# Design review of a minibinder against a Mannheimia glycosyltransferase

The starting design was an 83-residue minibinder that lay with its second strand paired to a strand of a Mannheimia glycosyltransferase and its first helix against the neighbouring surface. All structures were computer models, and all effects on binding were predicted from them rather than measured.

Target sequence: MNANQPTNQTVAVVSLTTAQPELERAIESVKNQSYPCKHYIFVNGEQYYRPASEIIQKFNNLTVIYSPMDIHNINELIAMLVKEDFVFYLSDKDFFAPTYIESQIKKAQ

Starting design: MVIKIRKEDAEEAIAELLEELREEAEEKGAPVVIEISNKPNEEFGPFDPDEDVDFEIEIEIEDDDDEDDDLYLRIYLIPPEEN

Predicted complex (target, then binder):
């Protein structure tokens, strides 16, 4: 099971947000994961900057990216900034169960 | 501080910078913020740069094939509000 890779398989969770109220629950679900992961929040669109920041400022250890709606290629931006070994996407309207990431990483080994 | 880097060098350089910033952010309890624009010299985030931000780096990513595709990043830490 652990024959594969050494010390640290790193995990990112990426959420694109329109500042829905459920964003807070999504962030909490990632913070509470049993496997360490880094949460990247992409706020794509200037109209979302302020309402998203109201939610995001309640948390530490997030990486928050503000980009205008007309940026050419959001997927290229994600690829440039998010370099963890595994990348999971989480809608800002959804949440992960506390052991979801750990379970997925074990399956990949 | 303003750092100009070529597009092909940007991914590794930014990844190293972000790793260092995240360590400092964790120590200080502050989120890492990245503001992106395709226009130079434009304020484009929800935070006033004259406000109380820790550590600010400006990066210009140059695309040799198409200068209109340059990206401008402003990376900083925001301490939690107090008082």
């Amino acid at each position: 099971m652990n024959a594969n890779q050494p010390t640290n398989q790193t995990v990112a969770v990426v959420s694109l947000t329109t500042a829905q109220p459920e964003l807070e629950r999504a962030i909490e679900s990632v913070k509470n994961q049993s496997y360490p992961c880094k949460h990247y929040i992409f706020v794509n669109g200037e109209q979302y900057y302020r309402p998203a920041s109201e939610i995001i400022q309640k948390f530490n250890n997030l990486t928050v990216i503000y980009s205008p709606m007309d940026i050419h290629n959001i997927n290229e931006l994600i690829a440039m900034l998010v370099k963890e070994d595994f990348v999971f996407y989480l809608s800002d309207k959804d949440f992960f169960a506390p052991t979801y990431i750990e379970s997925q990483i074990k399956k990949a080994q | 501080m303003v750092i100009k880097i070529r597009k092909e060098d940007a991914e590794e350089a930014i990844a190293e910078l972000l790793e260092e910033l995240r360590e400092e952010a964790e120590e200080k309890g502050a989120p890492v913020v990245i503001e992106i624009s395709n226009k130079p010299n434009e304020e484009f985030g929800p935070f006033d740069p004259d406000e109380d931000v820790d550590f600010e780096i400006e990066i210009e990513i140059e695309d040799d094939d198409d200068e209109d595709d340059d990206l401008y990043l402003r990376i900083y830490l925001i301490p939690p509000e107090e008082n």

Binder Val32, Ile34 and Ile36 made backbone hydrogen bonds along target Leu62, Val64 and Tyr66. From the binder's helix, Glu11 reached target Met80 and Lys83, and Arg22 reached target Lys38, Tyr40 and Glu84. A binder loop laid Pro46 and Phe47 against target Tyr66. Each design was built on and compared with the best so far, called the working design.

1. With glutamine in place of Arg22, the variant was predicted to bind tighter than the starting design. On the binder's helix, arginine had formed a salt bridge with target Glu84 but sat close to the like charge of target Lys38. Glutamine gave up the bridge, kept the hydrogen bond to target Tyr40 and added bonds to target Lys38 and Thr63. A neutral amide probably relieved the repulsion while suiting these polar neighbours. The replacement was carried forward.

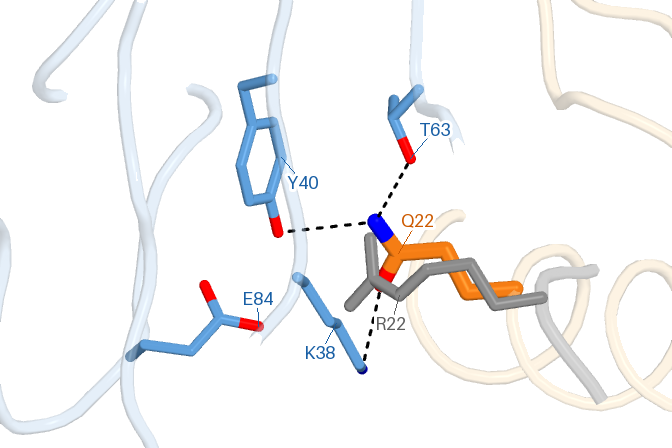
Glutamine (orange) in place of binder Arg22 (gray), with target Lys38, Tyr40, Thr63 and Glu84 in blue. In every panel, a dashed line is a polar contact in that particular model; the discussion ignores those that don't recur across predictions.

2. Next came asparagine in place of Glu11, on the same helix, and predicted binding was on par with the working design. Asparagine still touched target Lys83 but lost the salt bridge to it, suggesting that this charge pair contributed little. Glu11 stayed.

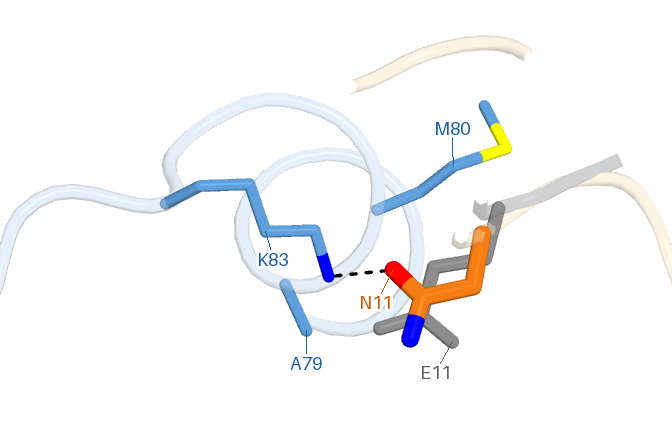
Asparagine in place of binder Glu11, beside target Ala79, Met80 and Lys83.

3. Given alanine in place of Pro31, glycine in place of Val33 and histidine in place of Ile34, predicted binding dropped sharply. These second-strand residues had rested against the target, Pro31 on Leu62, Val33 on Tyr66, and Ile34 on Ile65 and Leu81. The variant could not be placed reliably, so its contacts were unknown. Glycine may have loosened the strand, and histidine may have suited the hydrophobic patch poorly, but neither was tried alone. None of the replacements was kept.

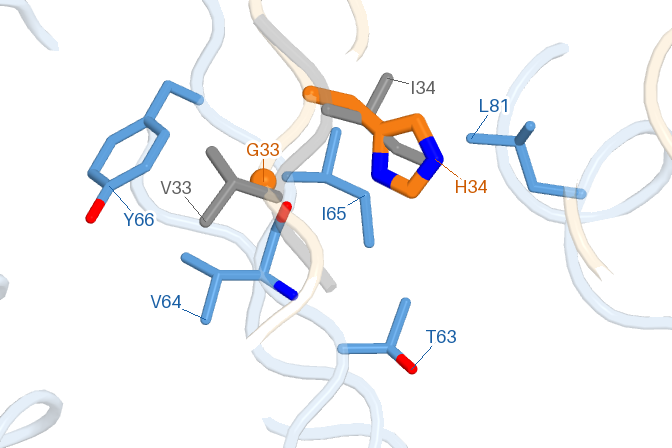
Histidine in place of binder Ile34 and glycine in place of Val33, with target Ile65, Tyr66 and Leu81.

4. With asparagine in place of Pro31, the variant was predicted to bind tighter than the working design. Proline had simply leaned on target Leu62. Asparagine kept that contact, touched target Asn60 and hydrogen-bonded to the backbone of target Phe59, Asn61 and Leu62. Binder Ala30 also gained a backbone bond to target Asn61, while some more distant contacts came and went. The amide apparently satisfied exposed backbone groups in the target's loop, which proline, lacking a hydrogen-bond donor, could not do. Asn31 joined the working design.

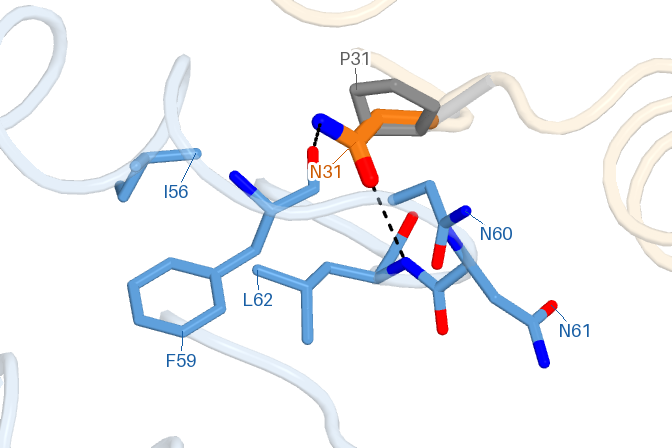
Asparagine in place of binder Pro31, beside target Phe59, Asn60, Asn61 and Leu62.

5. This design had lysine in place of Glu81, and its computed binding matched that of the working design. In the binder's terminal loop, both residues touched target Gln57 and bonded to it backbone to backbone, which may explain why reversing the charge mattered little. Binder Pro80 lost contact with target Phe59. The working design was unchanged.

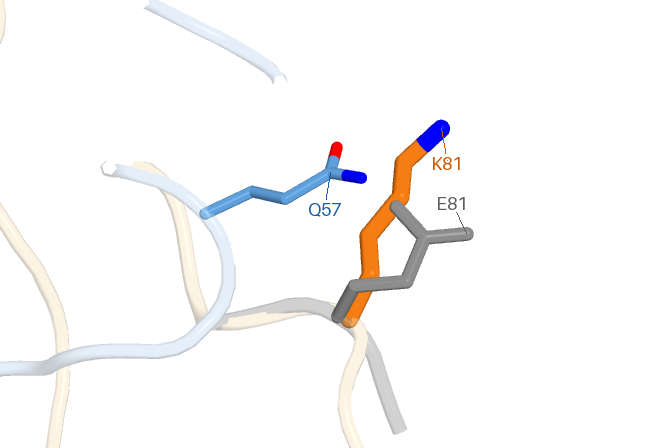
Lysine in place of binder Glu81, beside target Gln57.

6. Predicted binding stayed level with phenylalanine in place of Leu71, on the binder's fourth strand. Leucine had touched target Ile71, whereas the ring lay against target Met80, and binder Asn38 also lost touch with target Ile71. This looked like an even exchange of hydrophobic contacts, and leucine was retained.

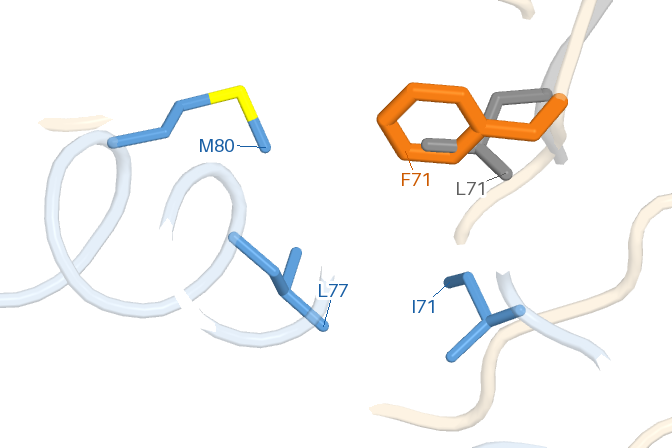
Phenylalanine in place of binder Leu71, with target Ile71, Leu77 and Met80.

7. With tyrosine in place of Ile14, glycine in place of Ala15 and leucine in place of Asn31, the variant was predicted to bind more weakly. On the helix, position 14 moved from target Met80 to target Leu81, and position 15 lost its faint contact with target Lys83. Leu31 lay against target Ile56, Gln57, Asn60 and Leu62 but could not reproduce asparagine's hydrogen bonds. Their loss was a plausible cause, although the helix replacements could have contributed. The design was set aside.

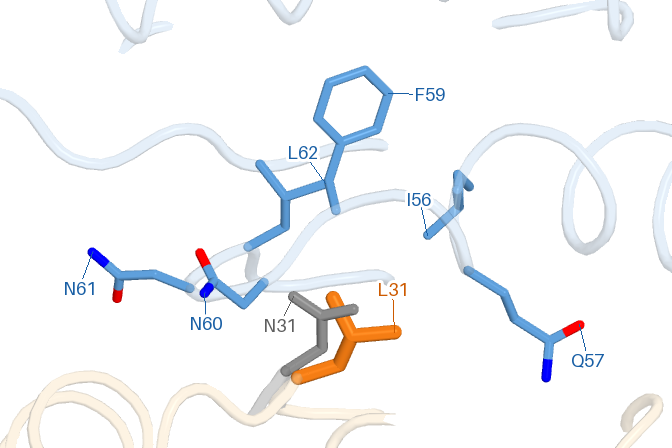
Leucine in place of binder Asn31, with target Ile56, Gln57, Asn60 and Leu62.

8. Glycine in place of Ala15 was then assessed alone, and modelled binding was comparable to that of the working design. Either residue only grazed target Lys83, and binder Pro46 lost contact with target Ser53. Glycine by itself therefore seemed not to explain the preceding drop. It was not adopted.

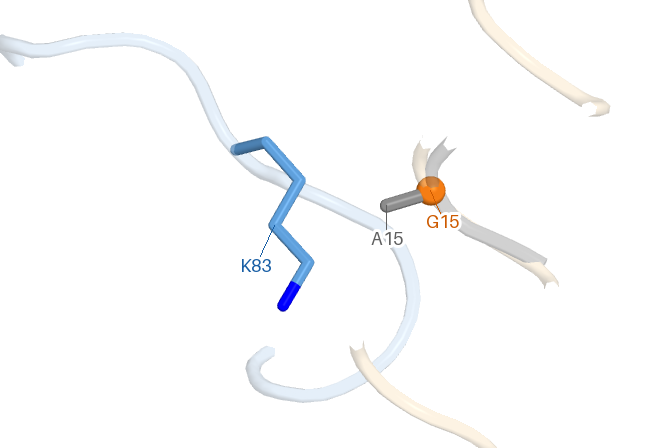
Glycine in place of binder Ala15, near target Lys83.

9. Given threonine in place of Glu26, valine in place of Pro46 and leucine in place of Pro80, predicted binding held steady. On the helix, Thr26 scarcely reached target Asn61, which glutamate had contacted. In the loops, Val46 kept target Tyr49 and Tyr66 but lost Ser53, and Leu80 met target Lys58 and Phe59 instead of Phe59 and Asn60. Binder Glu81 also let go of target Gln57. These changes were either minor or offsetting, and none was kept.

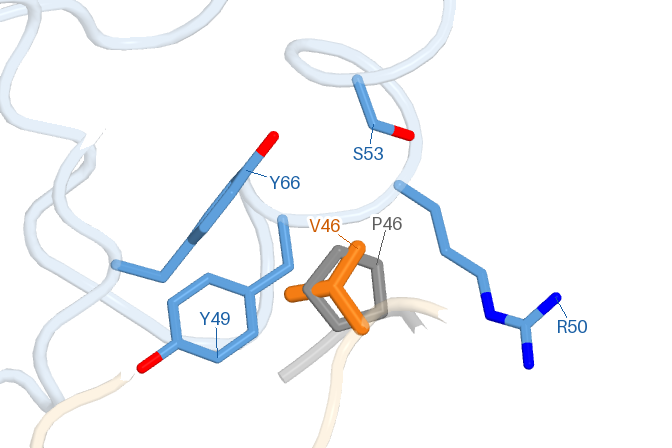
Valine in place of binder Pro46, with target Tyr49, Arg50, Ser53 and Tyr66.

10. With histidine in place of Glu81, the variant and the working design were predicted to bind about the same. As with lysine, the backbone bond to target Gln57 survived and binder Pro80 left target Phe59. Side-chain identity again seemed unimportant here, and histidine was not retained.

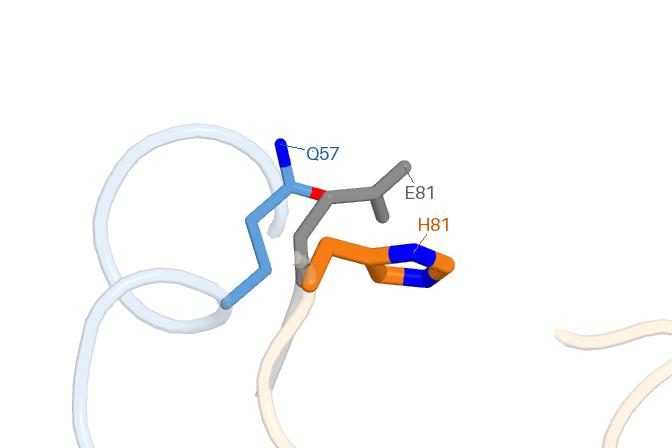
Histidine in place of binder Glu81, beside target Gln57.

11. This design combined proline in place of Ala15, valine in place of Ile36 and lysine in place of Glu81, and its predicted binding was stronger than that of the working design. Pro15 settled against target Lys83, which alanine had only brushed, while binder Glu11 lost its salt bridge there. Val36 kept the backbone bond to target Tyr66 and contact with Ser67, but no longer reached target Ile65, Ile71 or Leu77. Lys81 held target Gln57 as glutamate had. The contact changes, mostly losses, did not explain the gain. Lysine alone had been neutral, hinting at the other replacements or the combination. All three were carried forward.

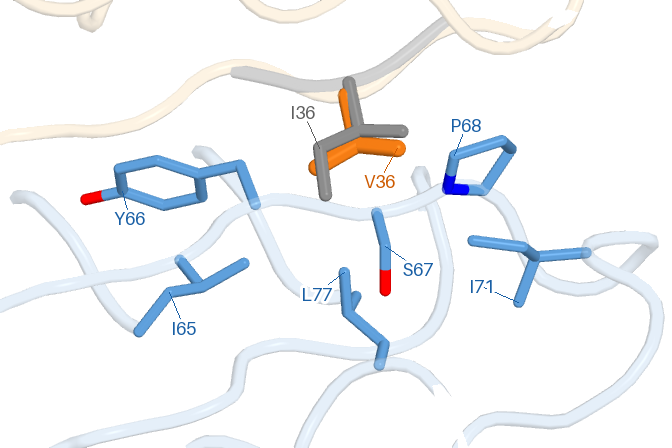
Valine in place of binder Ile36, with target Ile65, Tyr66, Ser67, Ile71 and Leu77.

12. Predicted binding dropped with tyrosine in place of Val32. This strand position kept its backbone bonds to target Leu62 and Val64 and its contact with target Thr63. However, binder Gln22 lost its hydrogen bonds to target Tyr40 and Thr63 and no longer rested on target Lys38. The bulky ring probably displaced the glutamine, a cost that new contacts elsewhere with target Leu77 and Met80 apparently did not repay. Valine stayed.

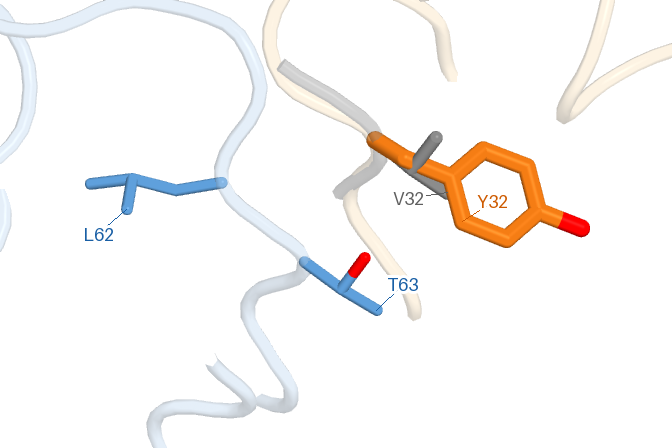
Tyrosine in place of binder Val32, beside target Leu62 and Thr63.

13. With phenylalanine in place of Ala30, serine in place of Asn31 and glutamate in place of Leu73, the variant was predicted to bind less tightly. Phe30 preserved the loop's backbone bond to target Asn61. The shorter Ser31 still bonded to target Asn61 and Leu62 but lost Phe59 and Asn60. On the fourth strand, where leucine had skimmed target Met80, Glu73 brought a charge to the edge of that residue and target Leu77. Binder Ile61 also lost contact with target Met80. Serine's shorter reach or the charge near hydrophobic residues could have been responsible, but the effects were not separated. Nothing was kept.

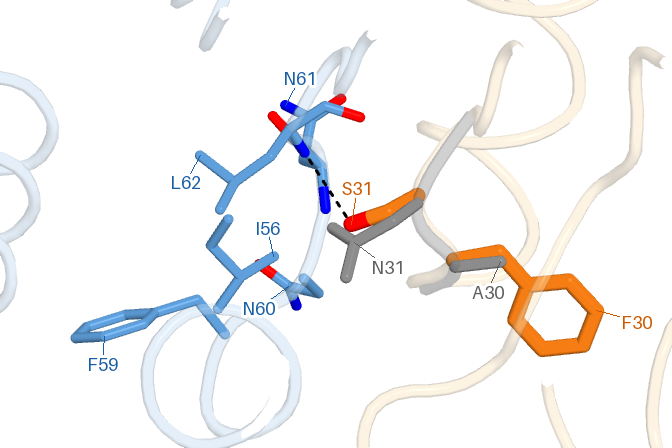
Serine in place of binder Asn31 and phenylalanine in place of Ala30, with target Phe59, Asn60, Asn61 and Leu62.

14. The next design had isoleucine in place of Phe47, and its computed binding was on par with the working design. The loop's ring had rested on target Tyr66, whereas isoleucine only brushed target Ser53. The aromatic contact appeared dispensable, though Phe47 remained.

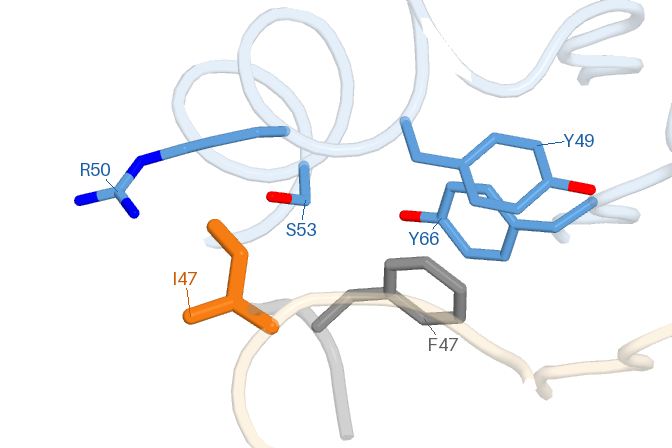
Isoleucine in place of binder Phe47, with target Tyr49, Ser53 and Tyr66.

15. Given glutamine in place of Asn38, glycine in place of Pro46 and isoleucine in place of Phe47, all in binder loops, predicted binding stayed level. Asparagine had hydrogen-bonded to target Asp70; glutamine bonded to the backbone of target Asp70 and His72 and touched target Ile71, which binder Leu71 released. Position 46 had no lasting contact before or after, and Ile47 this time maintained the contact with target Tyr66. The added bonding brought no evident net benefit, and the working design stood.

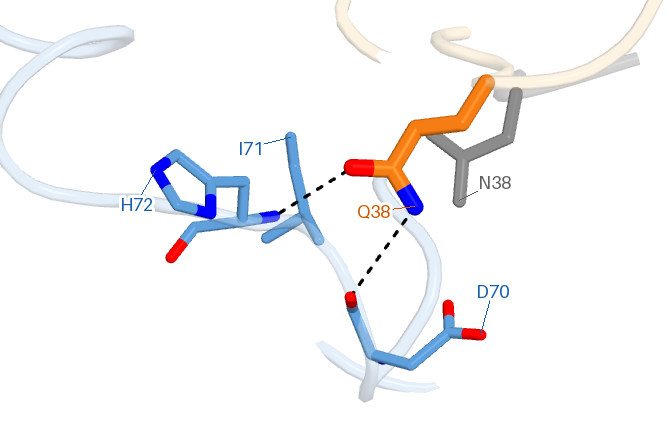
Glutamine in place of binder Asn38, beside target Asp70, Ile71 and His72.

16. With lysine in place of Glu26, the variant was predicted to bind about as well as the working design. Both long side chains lay against target Asn61 from the binder's helix, suggesting little preference for either charge. Glu26 stayed.

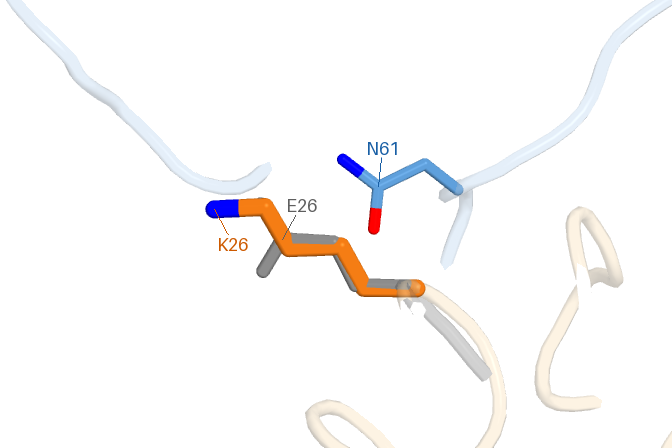
Lysine in place of binder Glu26, beside target Asn61.

17. This design put tyrosine in place of Glu11, and its modelled binding was similar to that of the working design. Glutamate by now only grazed target Lys83. Tyrosine hydrogen-bonded to target Glu76 and lay against target Met80, which binder Ala10 also reached. Why these new contacts brought no gain was unclear, and tyrosine was not kept.

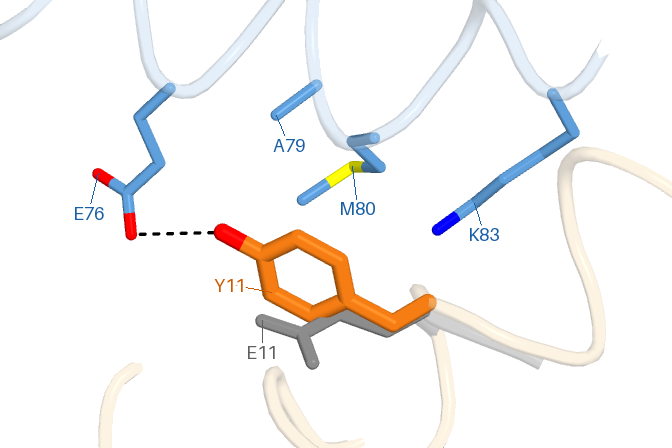
Tyrosine in place of binder Glu11, with target Glu76, Met80 and Lys83.

The best overall was design 11, which carried Pro15, Gln22, Asn31, Val36 and Lys81. It was predicted to bind far better than the starting design, and its interface was modelled with confidence.

Final design: MVIKIRKEDAEEAIPELLEELQEEAEEKGANVVIEVSNKPNEEFGPFDPDEDVDFEIEIEIEDDDDEDDDLYLRIYLIPPKEN

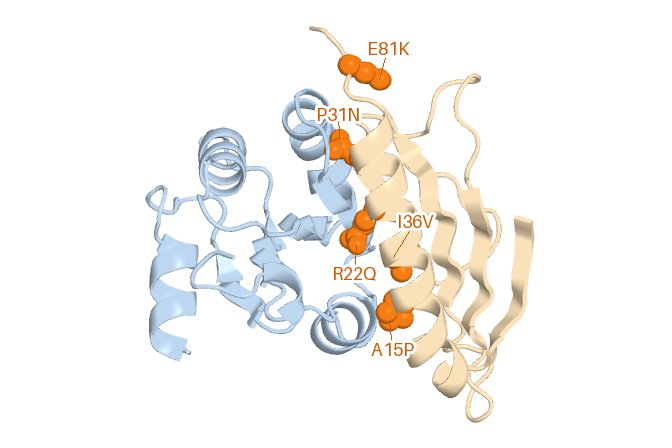
The final complex, with the target pale blue, the binder pale orange and side chains that differ from the start as orange spheres.

The predictions favored a binder whose positions 32, 34 and 36 paired with the target's backbone from Leu62 to Tyr66. Along that strand, the best design used valine and isoleucine, with Ile34 against target Ile65 and Leu81. Beside it, hydrophobic binder residues Ile14, Leu18 and Ile61 covered target Met80 and Leu81, though none was varied alone. The clearest preferences were for neutral amides: glutamine at binder position 22, facing target Lys38, Tyr40 and Thr63, and asparagine at 31, facing the backbone around target Asn61. Proline at 15 and valine at 36 were favored only as part of a set with Lys81. Binder positions 11, 26, 38, 46, 47, 71, 80 and 81 tolerated the replacements tried.

The predictions argued against a bulky ring at binder position 32 and an arginine beside target Lys38. Less certainly, because the replacements came in groups, they also disfavored leucine or serine at 31, glycine and histidine within the pairing strand, and a charge next to target Leu77 and Met80.